The target is a ubiquitin-like domain-containing protein from Magnoliopsida.

Target sequence: MAANRLQIQGDDSVLLRVTHANLKTFSADIRFSLQSTVDSVKEKLWKKCGTSVNSMCLELYDDTNTKLSDLSDNSRPLGFYSPLNGYIPISFPF

Starting minibinder: MSRRRYELRIRAEGLGAKLEKILEAYLRTRDRERFERELRRFLREQGASEEVIEEIIENYRRALQ

A model of the two together, with the target as the first chain:
Amino acid sequence: MAANRLQIQGDDSVLLRVTHANLKTFSADIRFSLQSTVDSVKEKLWKKCGTSVNSMCLELYDDTNTKLSDLSDNSRPLGFYSPLNGYIPISFPF
Amino acid sequence: MSRRRYELRIRAEGLGAKLEKILEAYLRTRDRERFERELRRFLREQGASEEVIEEIIENYRRALQ
Repeated sequence: MAANRLQIQGDDSVLLRVTHANLKTFSADIRFSLQSTVDSVKEKLWKKCGTSVNSMCLELYDDTNTKLSDLSDNSRPLGFYSPLNGYIPISFPF
Repeated sequence: MSRRRYELRIRAEGLGAKLEKILEAYLRTRDRERFERELRRFLREQGASEEVIEEIIENYRRALQ
């Protein structure tokens, strides 16, 4: 049953440019699993910049500087908010 | 090619204000020893490990100097 393991890794994560509205010089490229909850993303970021999880709000922008969403529900996976690798399988209605 | 350079922007509200006050005091006094001491204390109170604290301190050293 090894074939299924060969197909997965790169498709389930996204590389994001992380910035901070309050720290103009903060910038980091960080890879996140699309299955990571917003809460877990905030925990990782607190270790980078010292902004506590309880005071942190996350906003997603595209590369045209357009705000795509506020990541307001800590329990949602990151992939709920954007097709960050071009894929929104379950939450897209048809 | 599809665009893959999304930006995740952090915005601080509430408890982040203490961190900003520590930074403002540094910008006013330029007392680096005090700034780093107060920042370490704040981060320890938040539960940061020594490794995390040193990474954050170094990020500020680069950003402020």

All structures and binding effects here are computed rather than measured, and they may be mistaken.

The first step is E13V+L23Y, which the modeled complex suggests tightens binding. In a binder loop, Val13 keeps the old glutamate's backbone pairing with target Ser55 and its contact with Cys57, trading another hydrogen bond to Ser55 for packing. In the binder's first helix, Leu23 had no steady partner, whereas Tyr23 rests against the target's Leu23 and Lys24 and hydrogen-bonds to Thr25 and the Lys24 backbone. A ring tipped with a hydroxyl seems to suit this partly polar loop, though either substitution could account for the gain. Both are carried forward.

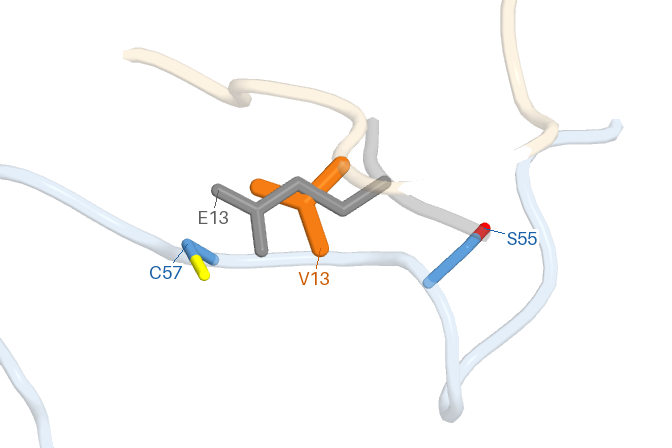
E13V beside target Ser55 and Cys57, with the old side chain gray, the new one orange and the target's residues blue. Only one of the repeated predictions is pictured each time, with dashes for its possible hydrogen bonds; the description keeps to bonds found in a majority of the models.

The predicted effect of R11F+L27E is much weaker binding, with no reliable pose for the complex. Arg11, on the binder's strand, forms a salt bridge with target Glu59 that phenylalanine cannot replace. Leu27, in the first helix, only grazes target Lys24 and Thr25. The missing charge pair is a plausible cause, but the new glutamate may contribute too. The pair is dropped.

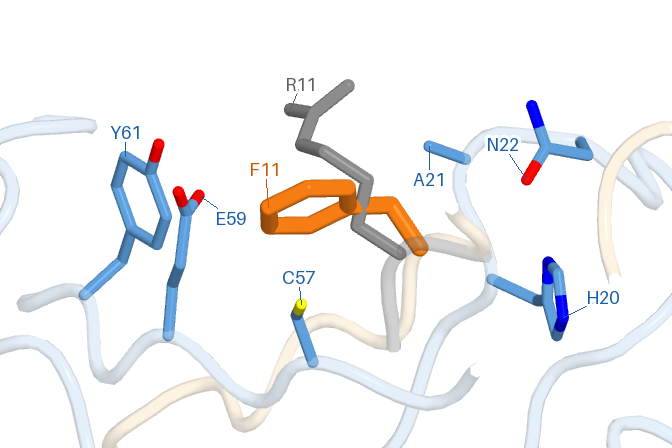
R11F with target His20, Ala21, Asn22, Cys57, Glu59 and Tyr61.

R9Y+Y23N in the binder is predicted to weaken binding sharply. On the strand, Tyr9 packs against target Thr19, Ala21, Glu59 and Tyr61 but gives up the arginine's hydrogen bonds to Tyr61 and Asn65. Asn23 still reaches target Leu23 and Thr25, yet loses hold of Lys24, and the salt bridge from binder Glu7 to target Arg17 also goes. The extra packing at position 9 apparently cannot cover these losses, and neither substitution is kept.

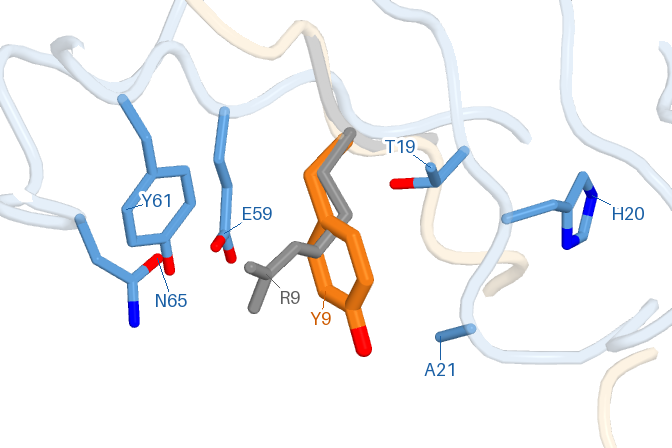
R9Y among target Thr19, His20, Ala21, Glu59, Tyr61 and Asn65.

The E7D+I56N variant shows far poorer predicted binding and has no dependable pose. Glu7, on the binder's strand, pairs with target Arg17 and hydrogen-bonds to Thr19; aspartate has the same charge but less reach. Ile56, in the binder's third helix, lies against target Trp46, Lys47 and Gly50, where a polar asparagine is probably a poor stand-in for a hydrocarbon side chain. The best design so far stands.

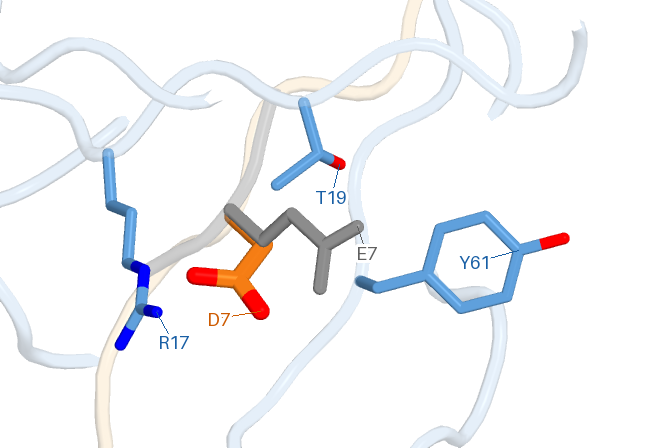
E7D near target Arg17, Thr19 and Tyr61.

When it comes to I10T+A12K+L19N, predicted binding gets much worse, and the model cannot place the binder with confidence. Ile10 points from the binder's strand into a largely hydrophobic pocket formed by target Val18, His20, Leu45, Met56 and Leu58. Leu19, in the first helix, covers target Leu23 and Gly50. Making both polar probably costs favorable burial, while Lys12 adds bulk and charge where the binder's backbone hydrogen-bonds to target Asn22. All three are discarded.

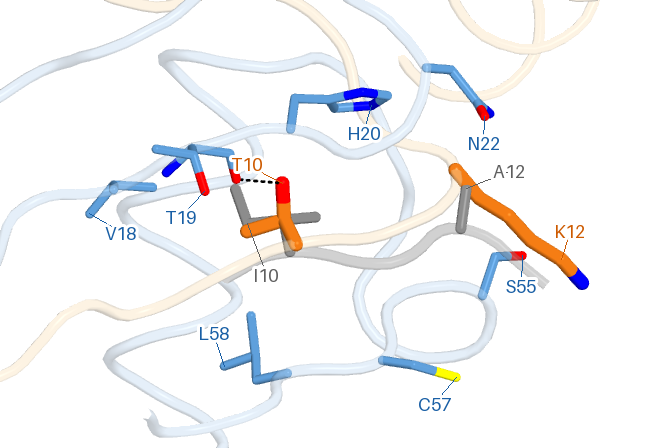
I10T and A12K with target Val18, Thr19, His20, Asn22, Ser55, Cys57 and Leu58.

Modeling suggests that I10N+A12H greatly loosens binding compared with the best design so far, again leaving no trustworthy pose. Asparagine would bring an amide into the oily pocket that Ile10 fills, with few partners for its hydrogen bonds. Histidine may also crowd the space beside target Asn22. The two effects cannot be separated, and the design stays as it was.

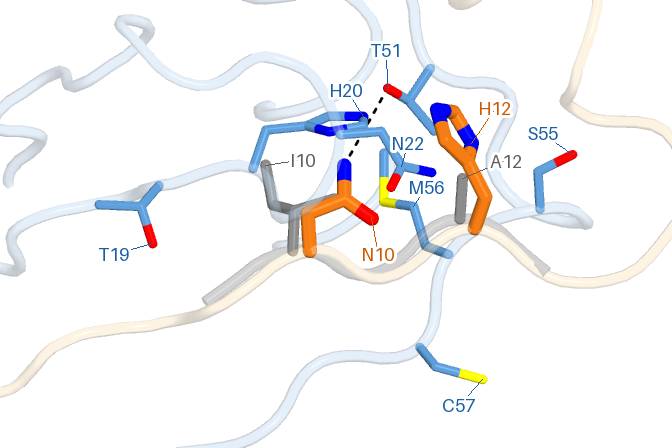
I10N and A12H with target Thr19, His20, Asn22, Thr51, Ser55, Met56 and Cys57.

With R9K+F42Q, binding is expected to be neither stronger nor weaker. Lys9 preserves the packing on target Ala21 and Tyr61 and the backbone pairing with Glu59, but lacks the arginine's hydrogen bonds to Tyr61 and Asn65. Those bonds may be dispensable, although new contacts from binder Gly16 and Glu20 could be compensating. In the second helix, Phe42 only brushed target Gly50, and Gln42 has no lasting contact. The pair is not adopted.

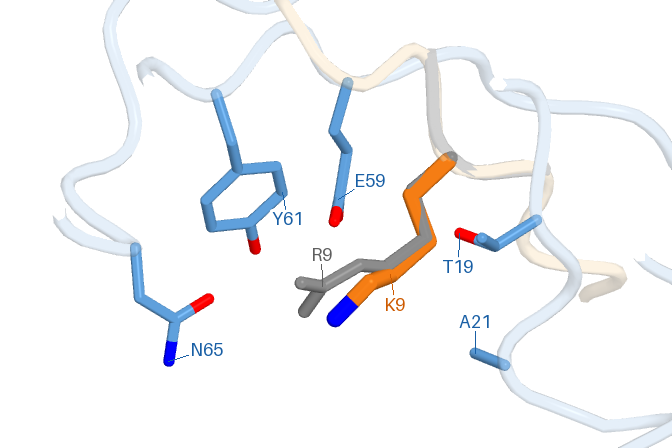
R9K beside target Thr19, Ala21, Glu59, Tyr61 and Asn65.

E55T+N59A, in the binder's third helix, weakens computed binding severely, and no convincing pose emerges. Glu55 leans on target Lys47, while Asn59 hydrogen-bonds to that residue's backbone. Threonine is shorter and uncharged, and alanine has no side-chain hydrogen bond to offer, so together they may release this helix from the target's. Both are left behind.

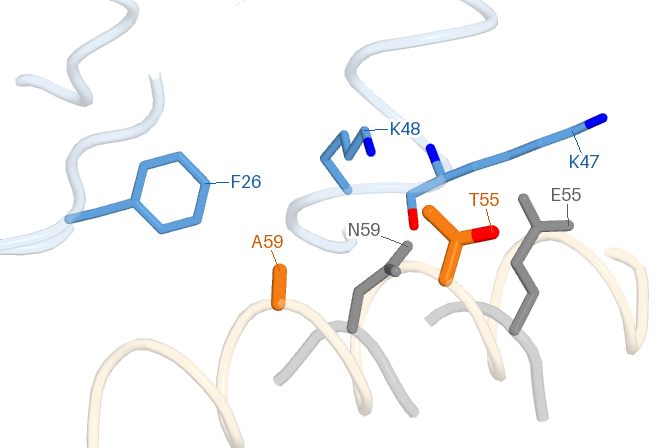
N59A and E55T, laid onto the earlier design's pose, with target Phe26, Lys47 and Lys48.

The M1F+I56V+Y60W variant shows poorer modeled binding. The binder's first residue makes no steady contact in either form. In the third helix, Trp60 keeps the tyrosine's hydrogen bond to the backbone of target Cys49 and shifts its packing from that residue to Leu23 and Phe26. The smaller Val56 touches target Lys47 and Cys49 but loses Trp46 and Gly50, which may explain the decline. None of these is retained.

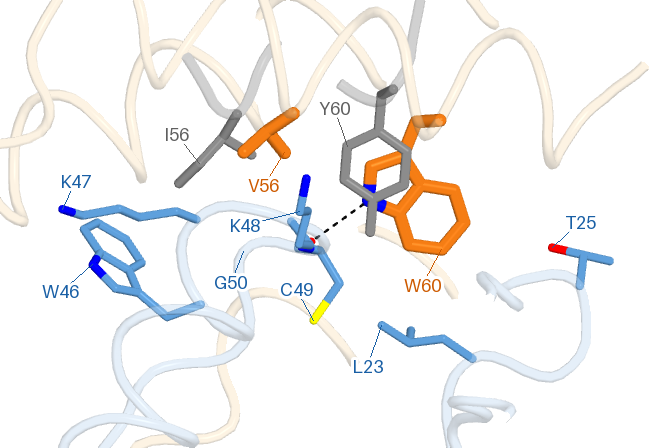
I56V and Y60W with target Leu23, Thr25, Trp46, Lys47, Lys48, Cys49 and Gly50.

For R9H+I56T, predicted binding gets far worse, with no reliable arrangement of the two chains. Histidine puts a short, rigid ring where binder Arg9 stretches across target Ala21 and Tyr61. Threonine keeps the branching of Ile56 but is smaller and polar, so it probably covers the patch around target Trp46 less well. The best design so far is unchanged.

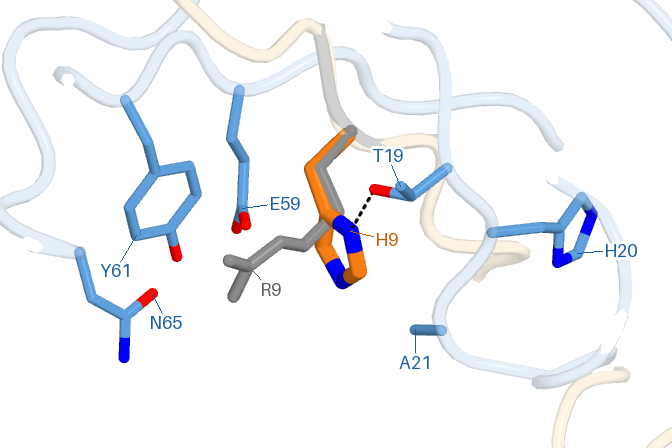
R9H among target Thr19, His20, Ala21, Glu59, Tyr61 and Asn65.

The model suggests that Y6W+I10P loosens binding drastically, and it finds no credible pose. Tyr6, in the loop before the binder's strand, sits against target Asp62, Leu68 and Pro83, where tryptophan would need more room. Ile10 both fills its pocket and makes backbone hydrogen bonds with target Thr19 and Ala21. Proline lacks a backbone NH and fits poorly within a paired strand, making it the likelier culprit. The pair is set aside.

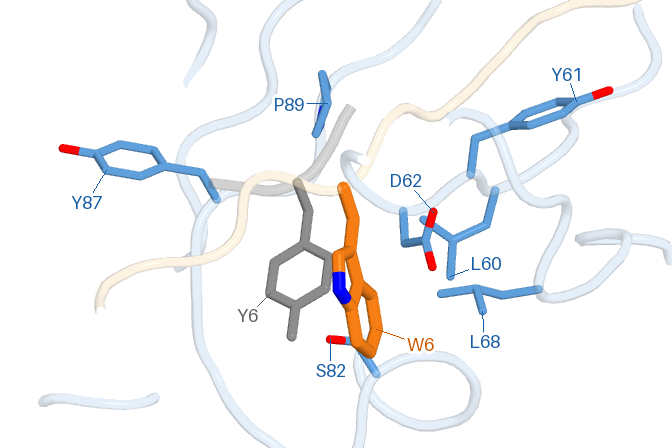
Y6W with target Leu60, Tyr61, Asp62, Leu68, Ser82, Tyr87 and Pro89.

The expected effect of E20D+L27Q+V52F is much weaker binding, and the binder's placement becomes uncertain. In its first helix, Glu20 rests on target Asn22 and Leu27 skims Lys24 and Thr25. In the third, Val52 nestles against target Trp46 and Lys47. A phenyl ring might be too large there, but without a firm pose that remains a guess. These substitutions go no further.

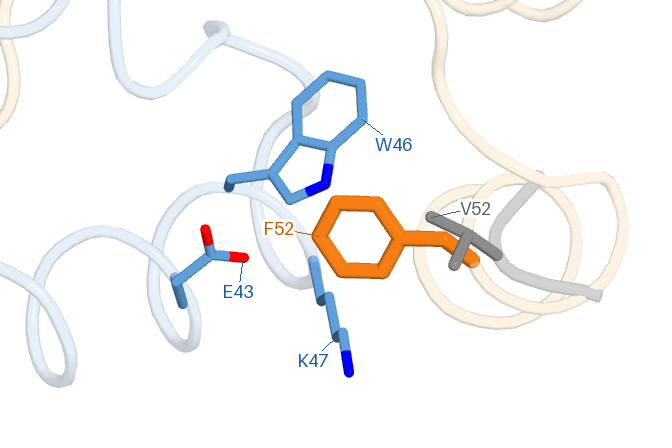
V52F, laid onto the earlier design's pose, near target Glu43, Trp46 and Lys47.

R9V+A63M in the binder strengthens predicted binding. Val9 retains the packing on target Ala21 and Tyr61 and the backbone pairing with Glu59, and valine's branched shape generally favors strands. Near the end of the third helix, Met63 reaches target Phe26, with which alanine had no steady contact. Either could be responsible, and the gain comes despite losing the arginine's side-chain hydrogen bonds and the salt bridge between binder Glu7 and target Arg17. This becomes the best design so far.

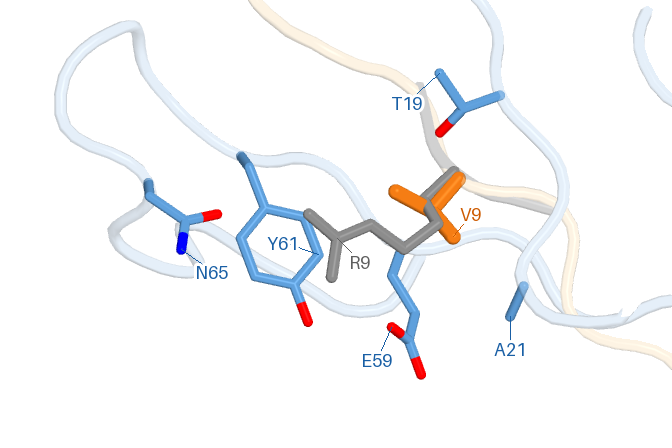
R9V beside target Thr19, Ala21, Glu59, Tyr61 and Asn65.

The E55V+R62N variant shows essentially unchanged binding in the prediction. Both sites lie in the binder's third helix. Val55 keeps only a glancing contact with target Lys47, while Asn62 removes a positive charge that sat close to target Lys48. A small loss of packing may offset the relief from repulsion, or neither may matter much. The pair is not carried forward.

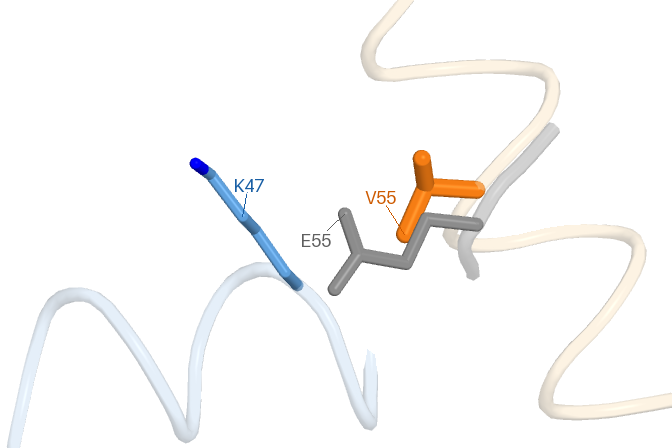
E55V next to target Lys47.

When it comes to M1S+A17L+E20A, modeled binding gets much better. Ser1, like the methionine before it, has no steady target contact. In the binder's first helix, Leu17 just reaches target Asn22, which Ala17 did not, and Ala20 packs on Asn22 as the glutamate did. Elsewhere, binder Ile56 picks up a contact with target Trp46. These modest shifts do not explain so large a gain, though removing a charge from the interface or steadying the helix might help. All three are kept.

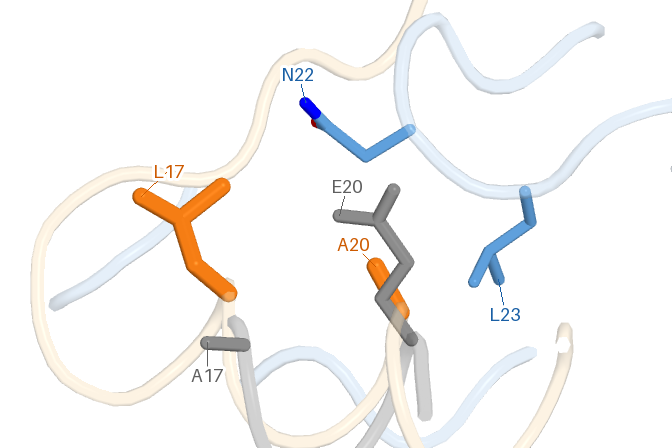
E20A and A17L beside target Asn22 and Leu23.

The modeling suggests that R4N+V9I+G16L loosens binding greatly, leaving the pose unresolved. Arg4, in the binder's opening loop, loses the length and charge it presented to target Asp63. Ile9 adds a carbon next to target Ala21 and Tyr61. Gly16, in the first helix, lies just within reach of target Ser55, where leucine might not fit. Any of these could be the cause, and none is adopted.

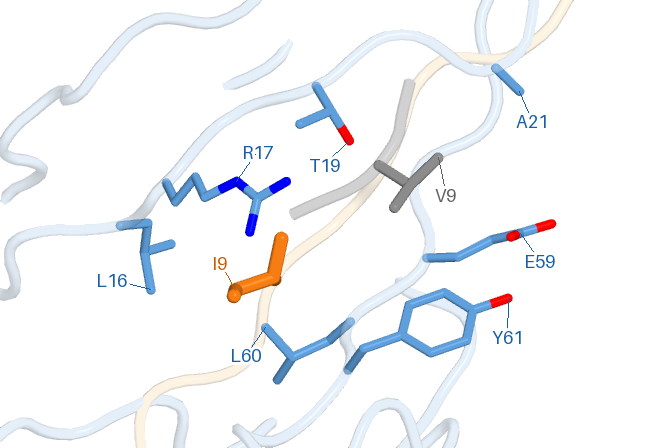
V9I, laid onto the earlier design's pose, with target Leu16, Arg17, Thr19, Ala21, Glu59, Leu60 and Tyr61.

The predicted result of Y6W+I56T is much weaker binding. Trp6 keeps the tyrosine's contacts and extends to target Leu60, Asp63 and Leu84. Thr56 hydrogen-bonds to the backbone of target Lys47, but the isoleucine's packing on Trp46, Lys47 and Gly50 is gone. That loss fits the other results at position 56, although tryptophan has also appeared only in variants predicted to bind less well, so added contacts need not mean a better fit. Both are dropped.

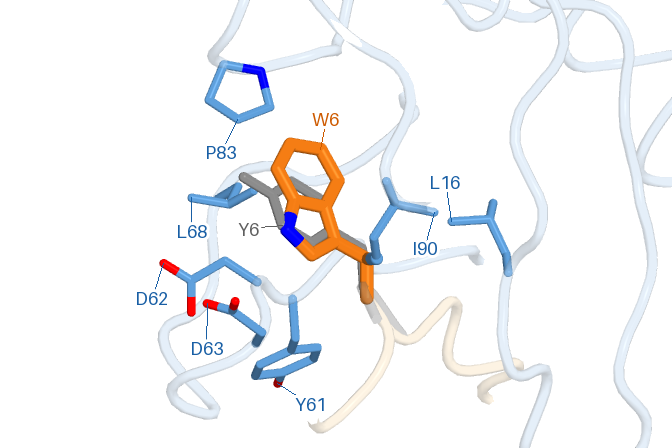
Y6W with target Leu16, Tyr61, Asp62, Asp63, Leu68, Pro83 and Ile90.

The best design overall carries M1S+R9V+E13V+A17L+E20A+L23Y+A63M. It has a confidently modeled interface and is predicted to bind far better than the starting design.

Final sequence: SSRRRYELVIRAVGLGLKLAKIYEAYLRTRDRERFERELRRFLREQGASEEVIEEIIENYRRMLQ

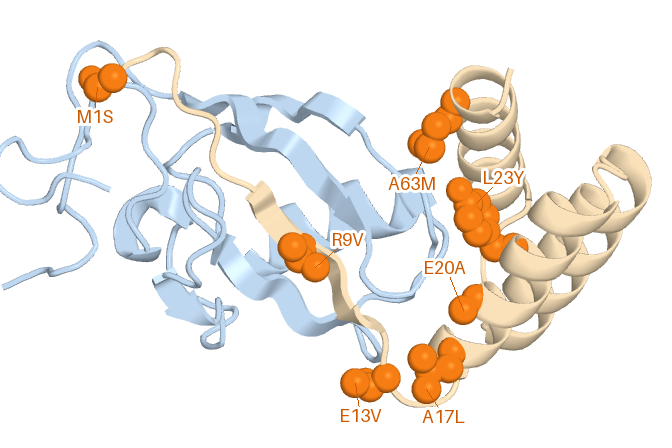
The whole final complex, with the target pale blue, the binder pale orange and the side chains that differ from the start as orange spheres.

For this target, the predictions favor a binder strand that pairs its backbone with target strands on both sides, along Arg17 to Ala21 and Cys57 to Tyr61. Binder Leu8 and Ile10 supply the hydrophobic anchors, Arg11 meets target Glu59, and Tyr6 covers target Leu68 and Pro83. Position 9 does not appear to need a charge, since a compact valine serves there.

Around that strand, the favored binder has Val52 and Ile56 against target Trp46 and Lys47, Asn59 bonding to the backbone of the same target helix, and Tyr60 and Met63 on target Phe26. Its first helix offers Leu19 and Tyr23 to the loop around target Leu23, with Leu17 and a small, uncharged Ala20 beside target Asn22.

The predictions argue most consistently against polar residues or proline at binder position 10 and against smaller or polar residues at 56. They also suggest caution with rings at 6 larger than tyrosine, rings at 9 and 11, and added bulk at 12, 16 and 52. Because every substitution came with others, these preferences are inferences from combinations.